# Nanobody mutants against a Thorarchaeota thioredoxin-like protein

The target was a thioredoxin-like fold domain-containing protein from a Thorarchaeota archaeon.

Target sequence: MPGDNAFIPYHSTTSLPLPSGKVRRIHTPGGLALKPTLYLFTQDGCANCPAAKAVVNEAFEGSDVQVRTMDLREMDSDLEYILLEHQIFVASTPAIIVENNGSMKLLYSGKIPDVETIRREVREFR

Starting nanobody, numbered sequentially along the chain: QVQLVESGGGSVQAGGSLRLSCAASGRTSSIQAMAWFRQAPGKERENVAVILWSDGNAYYAESVKGRFTISRDNAKNTVYLQMNSLKPEDTAVYYCAAKTSGRGIVLYYSYYDYWGQGTQVTVSS

In silico complex, binder last:
Amino acid sequence: MPGDNAFIPYHSTTSLPLPSGKVRRIHTPGGLALKPTLYLFTQDGCANCPAAKAVVNEAFEGSDVQVRTMDLREMDSDLEYILLEHQIFVASTPAIIVENNGSMKLLYSGKIPDVETIRREVREFR
Amino acid sequence: QVQLVESGGGSVQAGGSLRLSCAASGRTSSIQAMAWFRQAPGKERENVAVILWSDGNAYYAESVKGRFTISRDNAKNTVYLQMNSLKPEDTAVYYCAAKTSGRGIVLYYSYYDYWGQGTQVTVSS
């Protein structure tokens, strides 16, 4: 009988060293049921940042999406390293990045989405 | 102790190309990264592209990926921004900046210690 060449399931936790000496885990056991994290980056003097905060809050209040709003001054070297490893560069604010199970995508930079659009984009990133 | 001089700005029609240059002088051995920033009237200053000195890796804003290329010439201590397929929204004053501190984030403009005077880029439709 022919051997089974079936799809090898996605597996394994990978631990990557970070500049701080902490270890990044980019997968969990089982790997497929993680809840997304949405990063909203802001800075002082960002005219569009209050509106972006409002959109993100309305879109995901009460959902399983973890929203983290961060000023650029709060971005530590570990997070910067992770973003650059994904070729994600926060060039302007507001910046909206979705992360799930070690995958990341820059959704918006310097622009404010509407609520329905960002809900769909995050849903599709699961 | 680092001085930066930009050149290459000017006017061009949409779809055109420009190449900016930034010549660094002084204590250039302390440079850890160099970047291009831009600021359009009524808008916030934004980071356009960064090149790391340690490995030569380059990073780009999403709005310019595939159109702009940052590069360096170590022999001349000069950084370039090749700008292709220019659009009217690329109109801005472009600034060269250098980061020499061992700390901070390459994104955040306050962590860049040295700045050029800026060069105007105007893209007409």

All structures and outcomes below were computed predictions, and none was tested experimentally.

## Mutant 1

Taken as a pair, p.Tyr59Phe/p.Tyr108Asp appeared to disfavor predicted binding. The mutations removed a hydroxyl in CDR2 and replaced a CDR3 ring with an acid. Neither this mutant nor the starting nanobody docked reliably, so contacts could not explain the difference. The starting sequence remained the baseline.

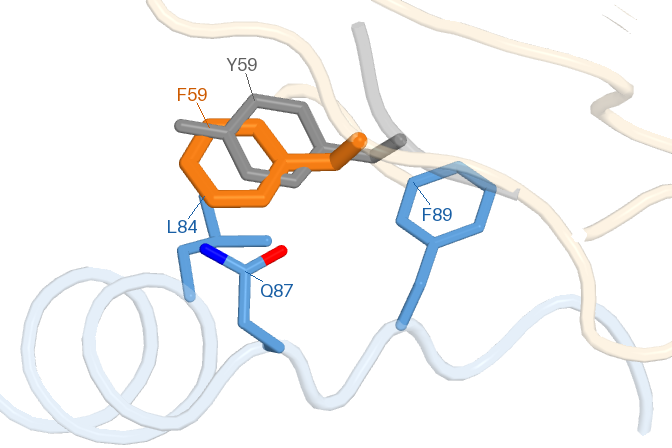
p.Tyr59Phe with target Leu84, Gln87 and Phe89, showing the old side chain in gray, the new in orange and target residues in blue. Each close-up shows one of several predicted models, with close polar atoms joined by dashes; the discussion ignores those that don't recur across predictions.

## Mutant 2

Predicted binding after p.Val106Tyr/p.Tyr108Glu was weaker. CDR3 gained a ring at 106 and traded another for a negative charge at 108. Placement on the target stayed uncertain, and the pair was dropped.

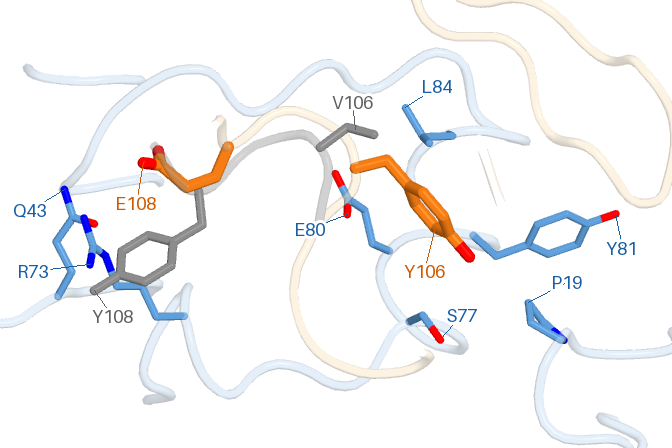
p.Val106Tyr/p.Tyr108Glu with target residues including Gln43, Arg73, Glu80 and Leu84.

## Mutant 3

The pair p.Gly104Tyr/p.Leu107Lys weakened modelled binding to the target. It replaced a flexible CDR3 glycine with a ring and a hydrophobic leucine with a cation. No dependable interface emerged, and the baseline stood.

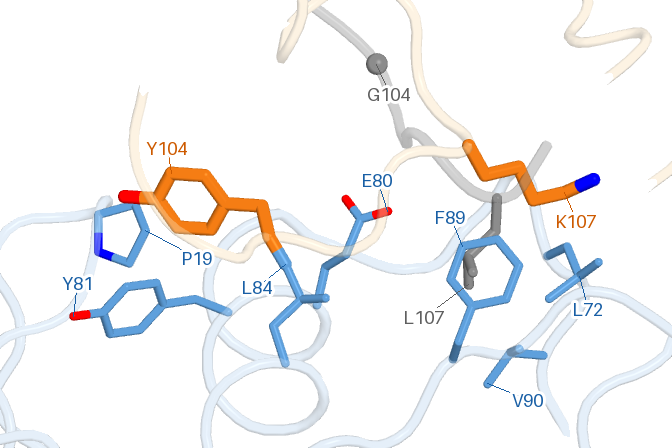
p.Gly104Tyr/p.Leu107Lys with target residues including Leu72, Glu80, Leu84 and Phe89.

## Mutant 4

For p.Ser54Asp/p.Ile105Pro/p.Tyr108Leu, predicted binding was lower. CDR2 acquired an acid, while CDR3 took a backbone-restricting proline and an aliphatic side chain at 108. The complex remained ill-defined, and none of the three was kept.

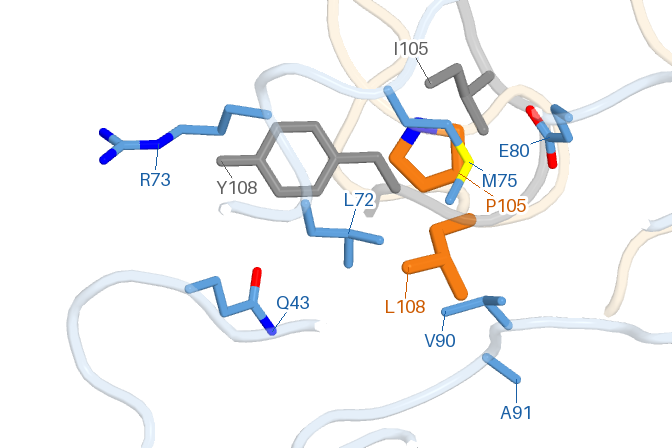
p.Ile105Pro/p.Tyr108Leu with target residues including Gln43, Leu72, Arg73 and Met75.

## Mutant 5

For this binder, p.Leu107Arg/p.Tyr108Ile hindered computed binding. A long cation and a branched hydrophobe now sat side by side in CDR3. There were no trustworthy contacts to interpret, and the mutant was set aside.

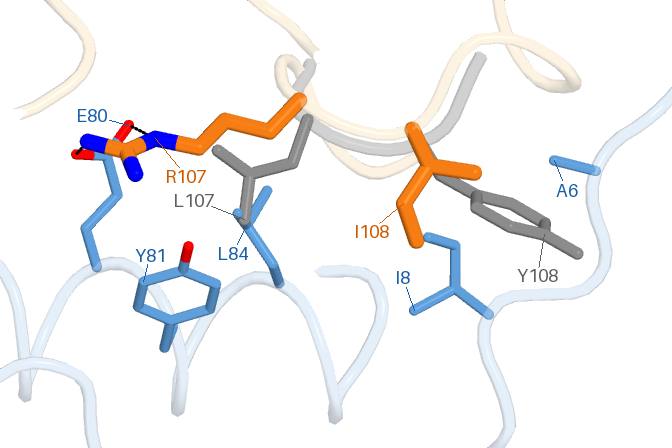
p.Leu107Arg/p.Tyr108Ile with target Glu80, Tyr81 and Leu84, the old binder overlaid on the new pose.

## Mutant 6

Taken together, p.Tyr59Met/p.Leu107Arg appeared to disfavor predicted binding. Arginine at 107, this time accompanied by a flexible methionine in CDR2, again left the docking unresolved. The baseline was unchanged.

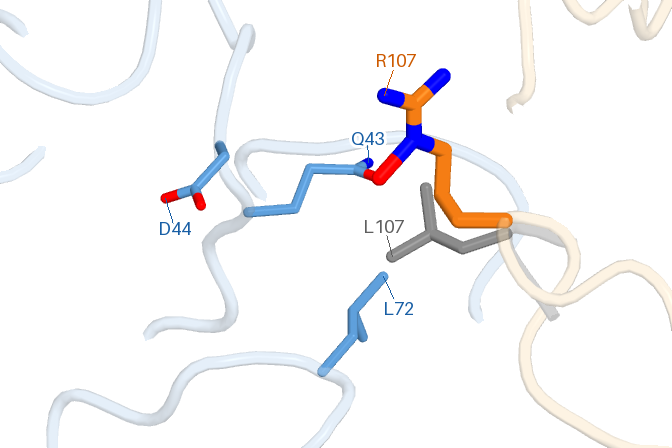
p.Leu107Arg with target Gln43, Asp44 and Leu72, the old binder overlaid on the new pose.

## Mutant 7

Modelled binding after p.Tyr59Ser/p.Gly104Asp/p.Tyr108Trp was weaker. CDR2 lost a ring, and CDR3 gained an acid and a larger aromatic group. The nanobody still found no convincing position, and the set was discarded.

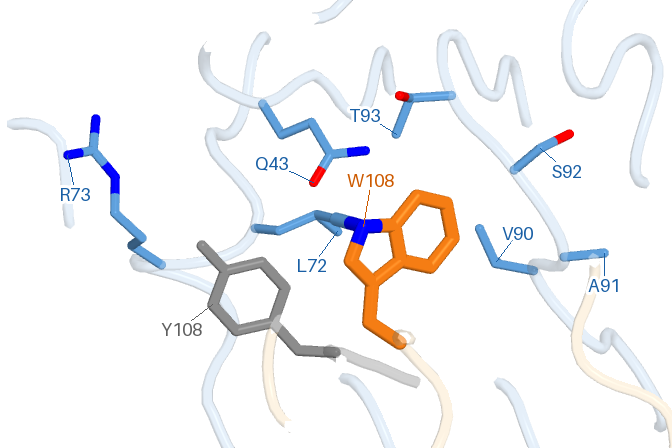
p.Tyr108Trp with target residues including Gln43, Leu72, Arg73 and Val90.

## Mutant 8

The pair p.Tyr59Arg/p.Leu107Ala weakened predicted binding. It put a charge in CDR2 and trimmed binder position 107 to a methyl group. The structure was too uncertain to supply a reason, and the baseline held.

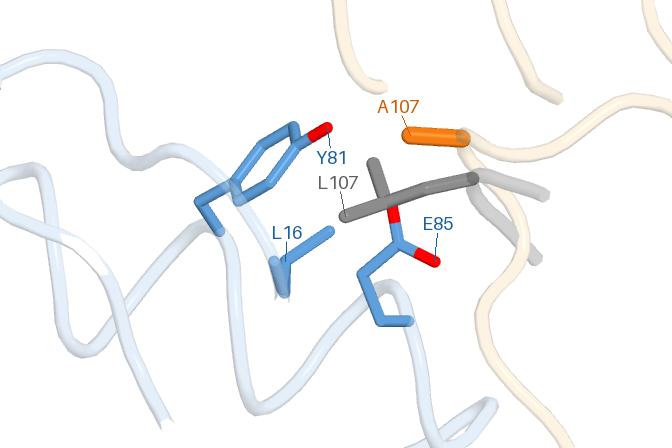
p.Leu107Ala with target Leu16, Tyr81 and Glu85, the old binder overlaid on the new pose.

## Mutant 9

For p.Tyr59Arg/p.Gly104Asp/p.Leu107Ile, computed binding was lower. Two charges entered the loops, while position 107 kept its size but branched closer to the backbone. Docking was again unreliable, and nothing was carried forward.

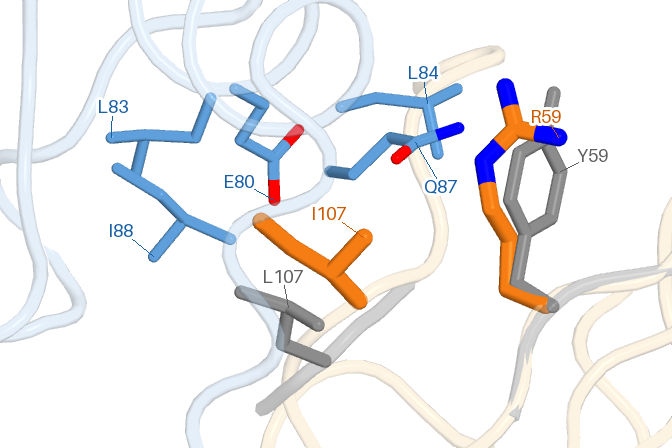
p.Tyr59Arg/p.Leu107Ile with target residues including Glu80, Leu84 and Gln87, the old binder overlaid on the new pose.

## Mutant 10

For this binder, p.Tyr59Trp/p.Leu107Val/p.Tyr109Phe hindered predicted binding. The CDR2 ring grew, while CDR3 became smaller at 107 and lost a hydroxyl at 109. No credible binding mode resulted, so the starting sequence stayed the baseline.

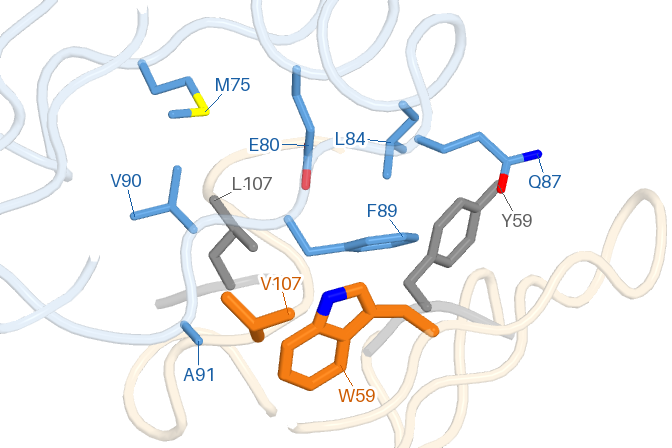
p.Tyr59Trp/p.Leu107Val with target residues including Leu84, Gln87, Phe89 and Val90.

## Mutant 11

Taken as a set, p.Val106Ile/p.Leu107Phe/p.Tyr108Leu appeared to favor predicted binding by a large margin, and this became the baseline. A well-defined interface appeared where none had been assignable. Binder Phe107 nestled among target Glu80, Leu83 and Leu84 on a helix and Met75, Phe89 and Val90 in loops. Binder Ile106 lay against target Leu84 and Phe89, its backbone hydrogen-bonding to Glu80. Binder Leu108 met target Gln43, Leu72 and Arg73.

A broad nonpolar ring plausibly filled this largely hydrophobic patch better than leucine had. The three mutations arrived together, however, so none could take sole credit, and Leu108 had not rescued mutant 4.

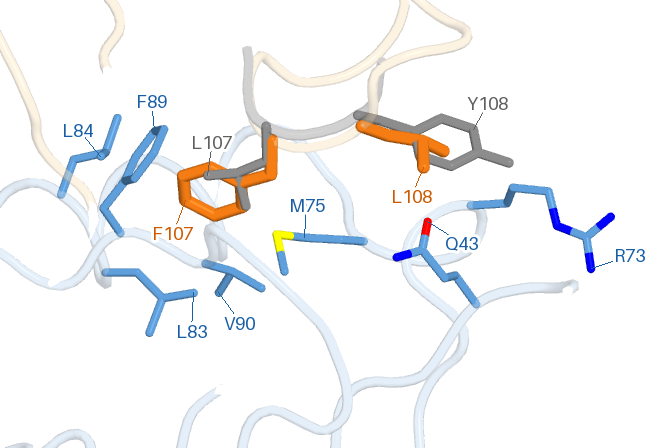
p.Leu107Phe/p.Tyr108Leu with target residues including Arg73, Met75, Leu84 and Phe89.

## Mutant 12

Predicted binding after p.Val50Ala/p.Tyr109His/p.Ser110Asp was stronger, and all three joined the baseline. In CDR3, binder Ser110 had lacked a persistent partner, whereas Asp110 formed a salt bridge with target Arg73. Binder Leu108 lost its own contact with that arginine. The smaller Ala50 in CDR2 still touched target Phe89, and His109 only grazed target Gln43, as the tyrosine had. The new charge pair was the likeliest source of the gain, though it was not tested separately.

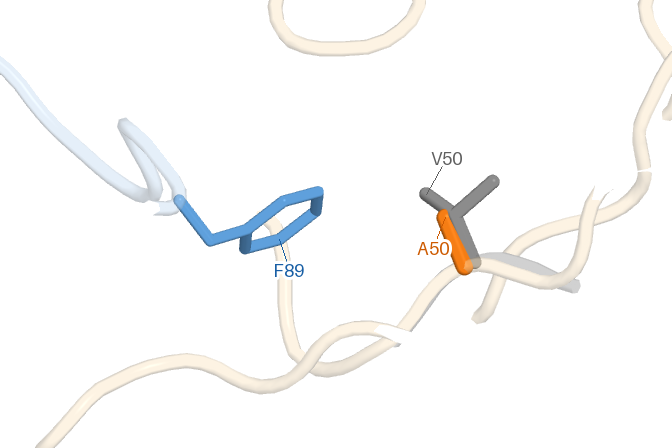
p.Val50Ala with target Phe89.

## Mutant 13

The combination p.Tyr59Arg/p.Phe107Gln/p.Tyr111Ser sharply weakened modelled binding and was rejected. In the baseline, binder Tyr59 had rested on target Leu84 and Phe89, Phe107 had occupied the hydrophobic patch, and Tyr111 in CDR3 had brushed target Arg73. With all three rings gone, the docking lost its definition. Charged or polar replacements at 59 and 107 probably suited those nonpolar surfaces poorly.

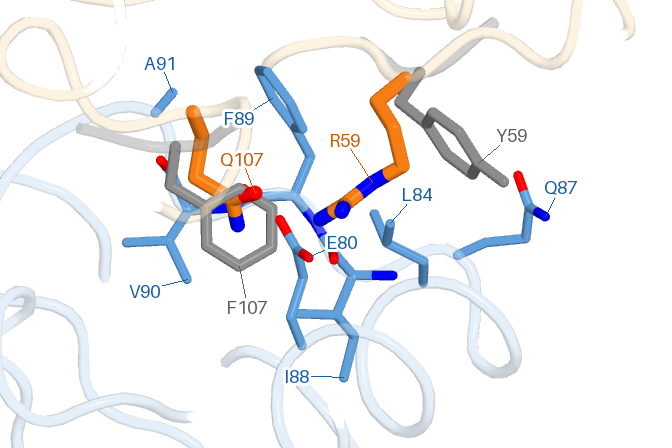
p.Tyr59Arg/p.Phe107Gln with target residues including Leu84, Phe89 and Val90, the mutant overlaid on the earlier design's pose.

## Mutant 14

For p.Tyr59Lys/p.Phe107Leu/p.Leu108Val, predicted binding was far lower, and the baseline was retained. The same two rings at binder positions 59 and 107 were removed, and the side chain that had reached target Gln43 and Leu72 was shortened. Again no reliable complex formed. Keeping 107 hydrophobic was not enough here, although the other two mutations may have shared the blame.

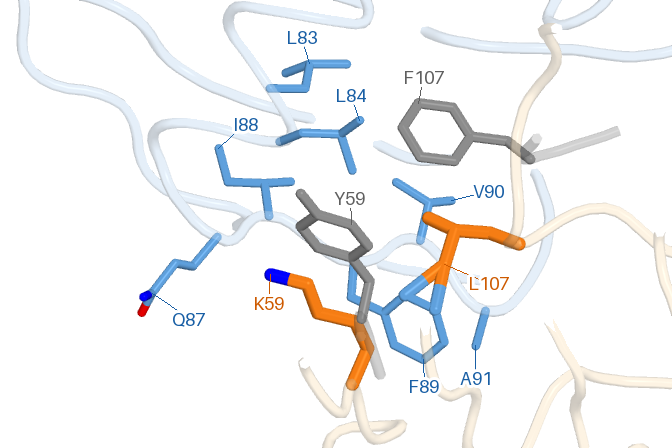
p.Tyr59Lys/p.Phe107Leu with target residues including Leu83, Leu84, Phe89 and Val90.

## Mutant 15

For this binder, p.Gly102Glu/p.Ile105Asn helped predicted binding, and both CDR3 mutations entered the baseline. Binder Ile105 had leaned on target Leu72, Met75 and Glu80. Asn105 kept the latter two contacts and hydrogen-bonded to the Leu72 backbone, suggesting that this edge of the patch rewarded a polar group. Binder framework residue Glu46 also came to touch target Ala91. Neither glycine nor glutamate at 102 engaged the target consistently, so contacts left that mutation's role unexplained.

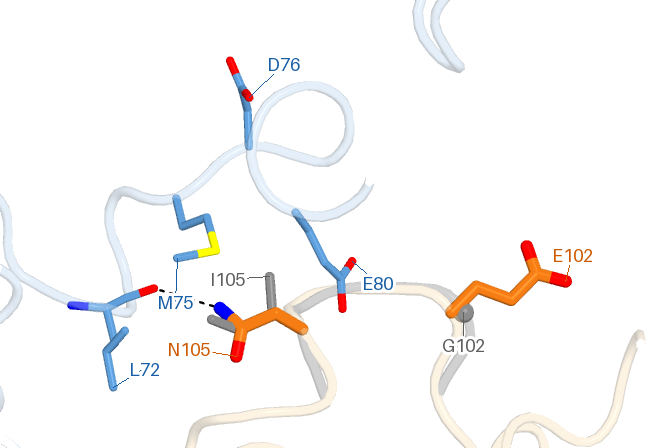
p.Gly102Glu/p.Ile105Asn with target Leu72, Met75, Asp76 and Glu80.

## Mutant 16

Taken as a pair, p.Lys99Asn/p.Ile106Arg appeared to disfavor predicted binding strongly, and it was dropped. Binder Arg106 kept the backbone hydrogen bond to target Glu80 and the contact with Leu84. It even added a salt bridge to Glu80, but no longer reached target Phe89. Binder Glu46, Asn105 and Leu108 also lost touch with target Ala91, Met75 and Gln43, respectively.

The charge pair seemingly could not repay the lost packing. Position 99 in CDR3 had no lasting target contact before or after, but an effect on loop shape could not be excluded.

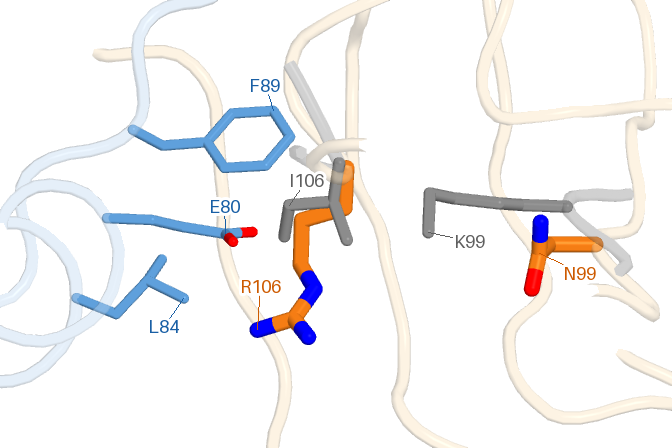
p.Lys99Asn/p.Ile106Arg with target Glu80, Leu84 and Phe89.

## Mutant 17

Computed binding after p.Ala50Val/p.Asn105Thr/p.Phe107Leu was much weaker, and the baseline stood. Binder Leu107 reached only target Phe89 and Val90, giving up Met75, Glu80, Leu83 and Leu84. Binder Thr105 stayed against target Met75 but hydrogen-bonded to Glu80 instead of the Leu72 backbone, while Val50 still touched target Phe89.

The framework loosened too: binder Glu44 lost its hydrogen bond to the target Ala47 backbone, Glu46 left target Ala91, and Asn47 lost its backbone pairing with Ala91. An underfilled patch at 107 was a plausible cause, consistent with mutant 14, though never isolated.

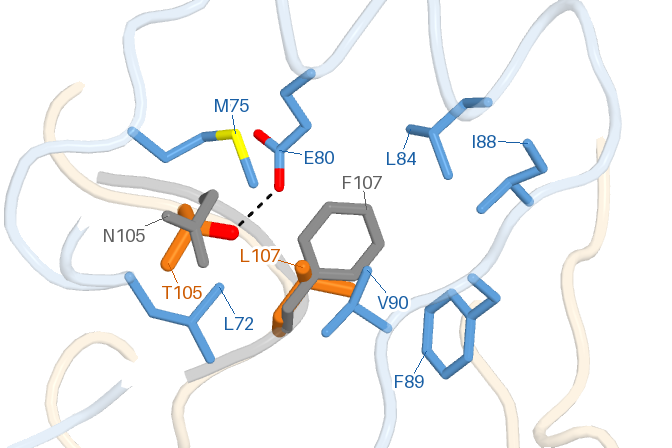
p.Asn105Thr/p.Phe107Leu with target residues including Leu72, Met75, Glu80 and Phe89.

## Best design and target preferences

Mutant 15 was the best overall, with a confidently modelled interface and far stronger predicted binding than the start. It carried p.Val50Ala/p.Gly102Glu/p.Ile105Asn/p.Val106Ile/p.Leu107Phe/p.Tyr108Leu/p.Tyr109His/p.Ser110Asp.

Final sequence: QVQLVESGGGSVQAGGSLRLSCAASGRTSSIQAMAWFRQAPGKERENVAAILWSDGNAYYAESVKGRFTISRDNAKNTVYLQMNSLKPEDTAVYYCAAKTSERGNIFLHDYYDYWGQGTQVTVSS

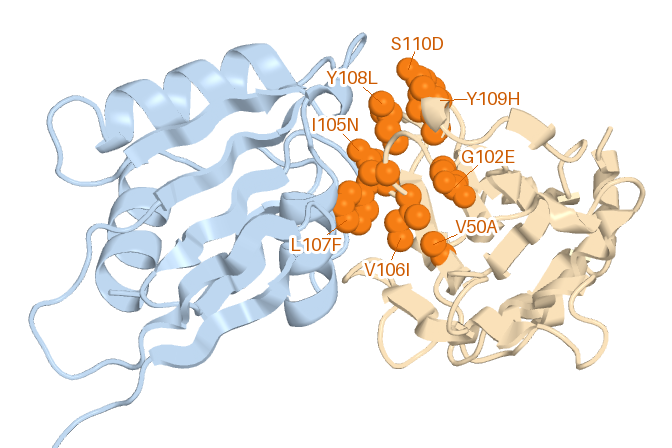
The final complex, with the target in pale blue, the binder in pale orange and side chains differing from the start as orange spheres.

The predictions favored a hydrophobic CDR3 core: an aromatic ring at binder position 107 spanning target Met75, Leu83, Leu84, Phe89 and Val90, flanked by aliphatic Ile106 and Leu108. In CDR2, they favored keeping Tyr59 against target Leu84, Gln87 and Phe89, with a small nonpolar residue at 50 also touching Phe89.

Around that core, the preferred design offered matched polar groups: binder Asn105 for the target Leu72 backbone and an acid at 110 for target Arg73. Framework Glu44, Asn47 and Lys65 hydrogen-bonded to the backbones of target Ala47, Ala91 and Gln87, respectively.

Every mutation was tested in company, so single-position lessons remained inferences. Within that limit, the predictions argued against shrinking Phe107 or making it polar, putting a cation at binder position 59, and trading hydrophobic packing at 106 for a salt bridge.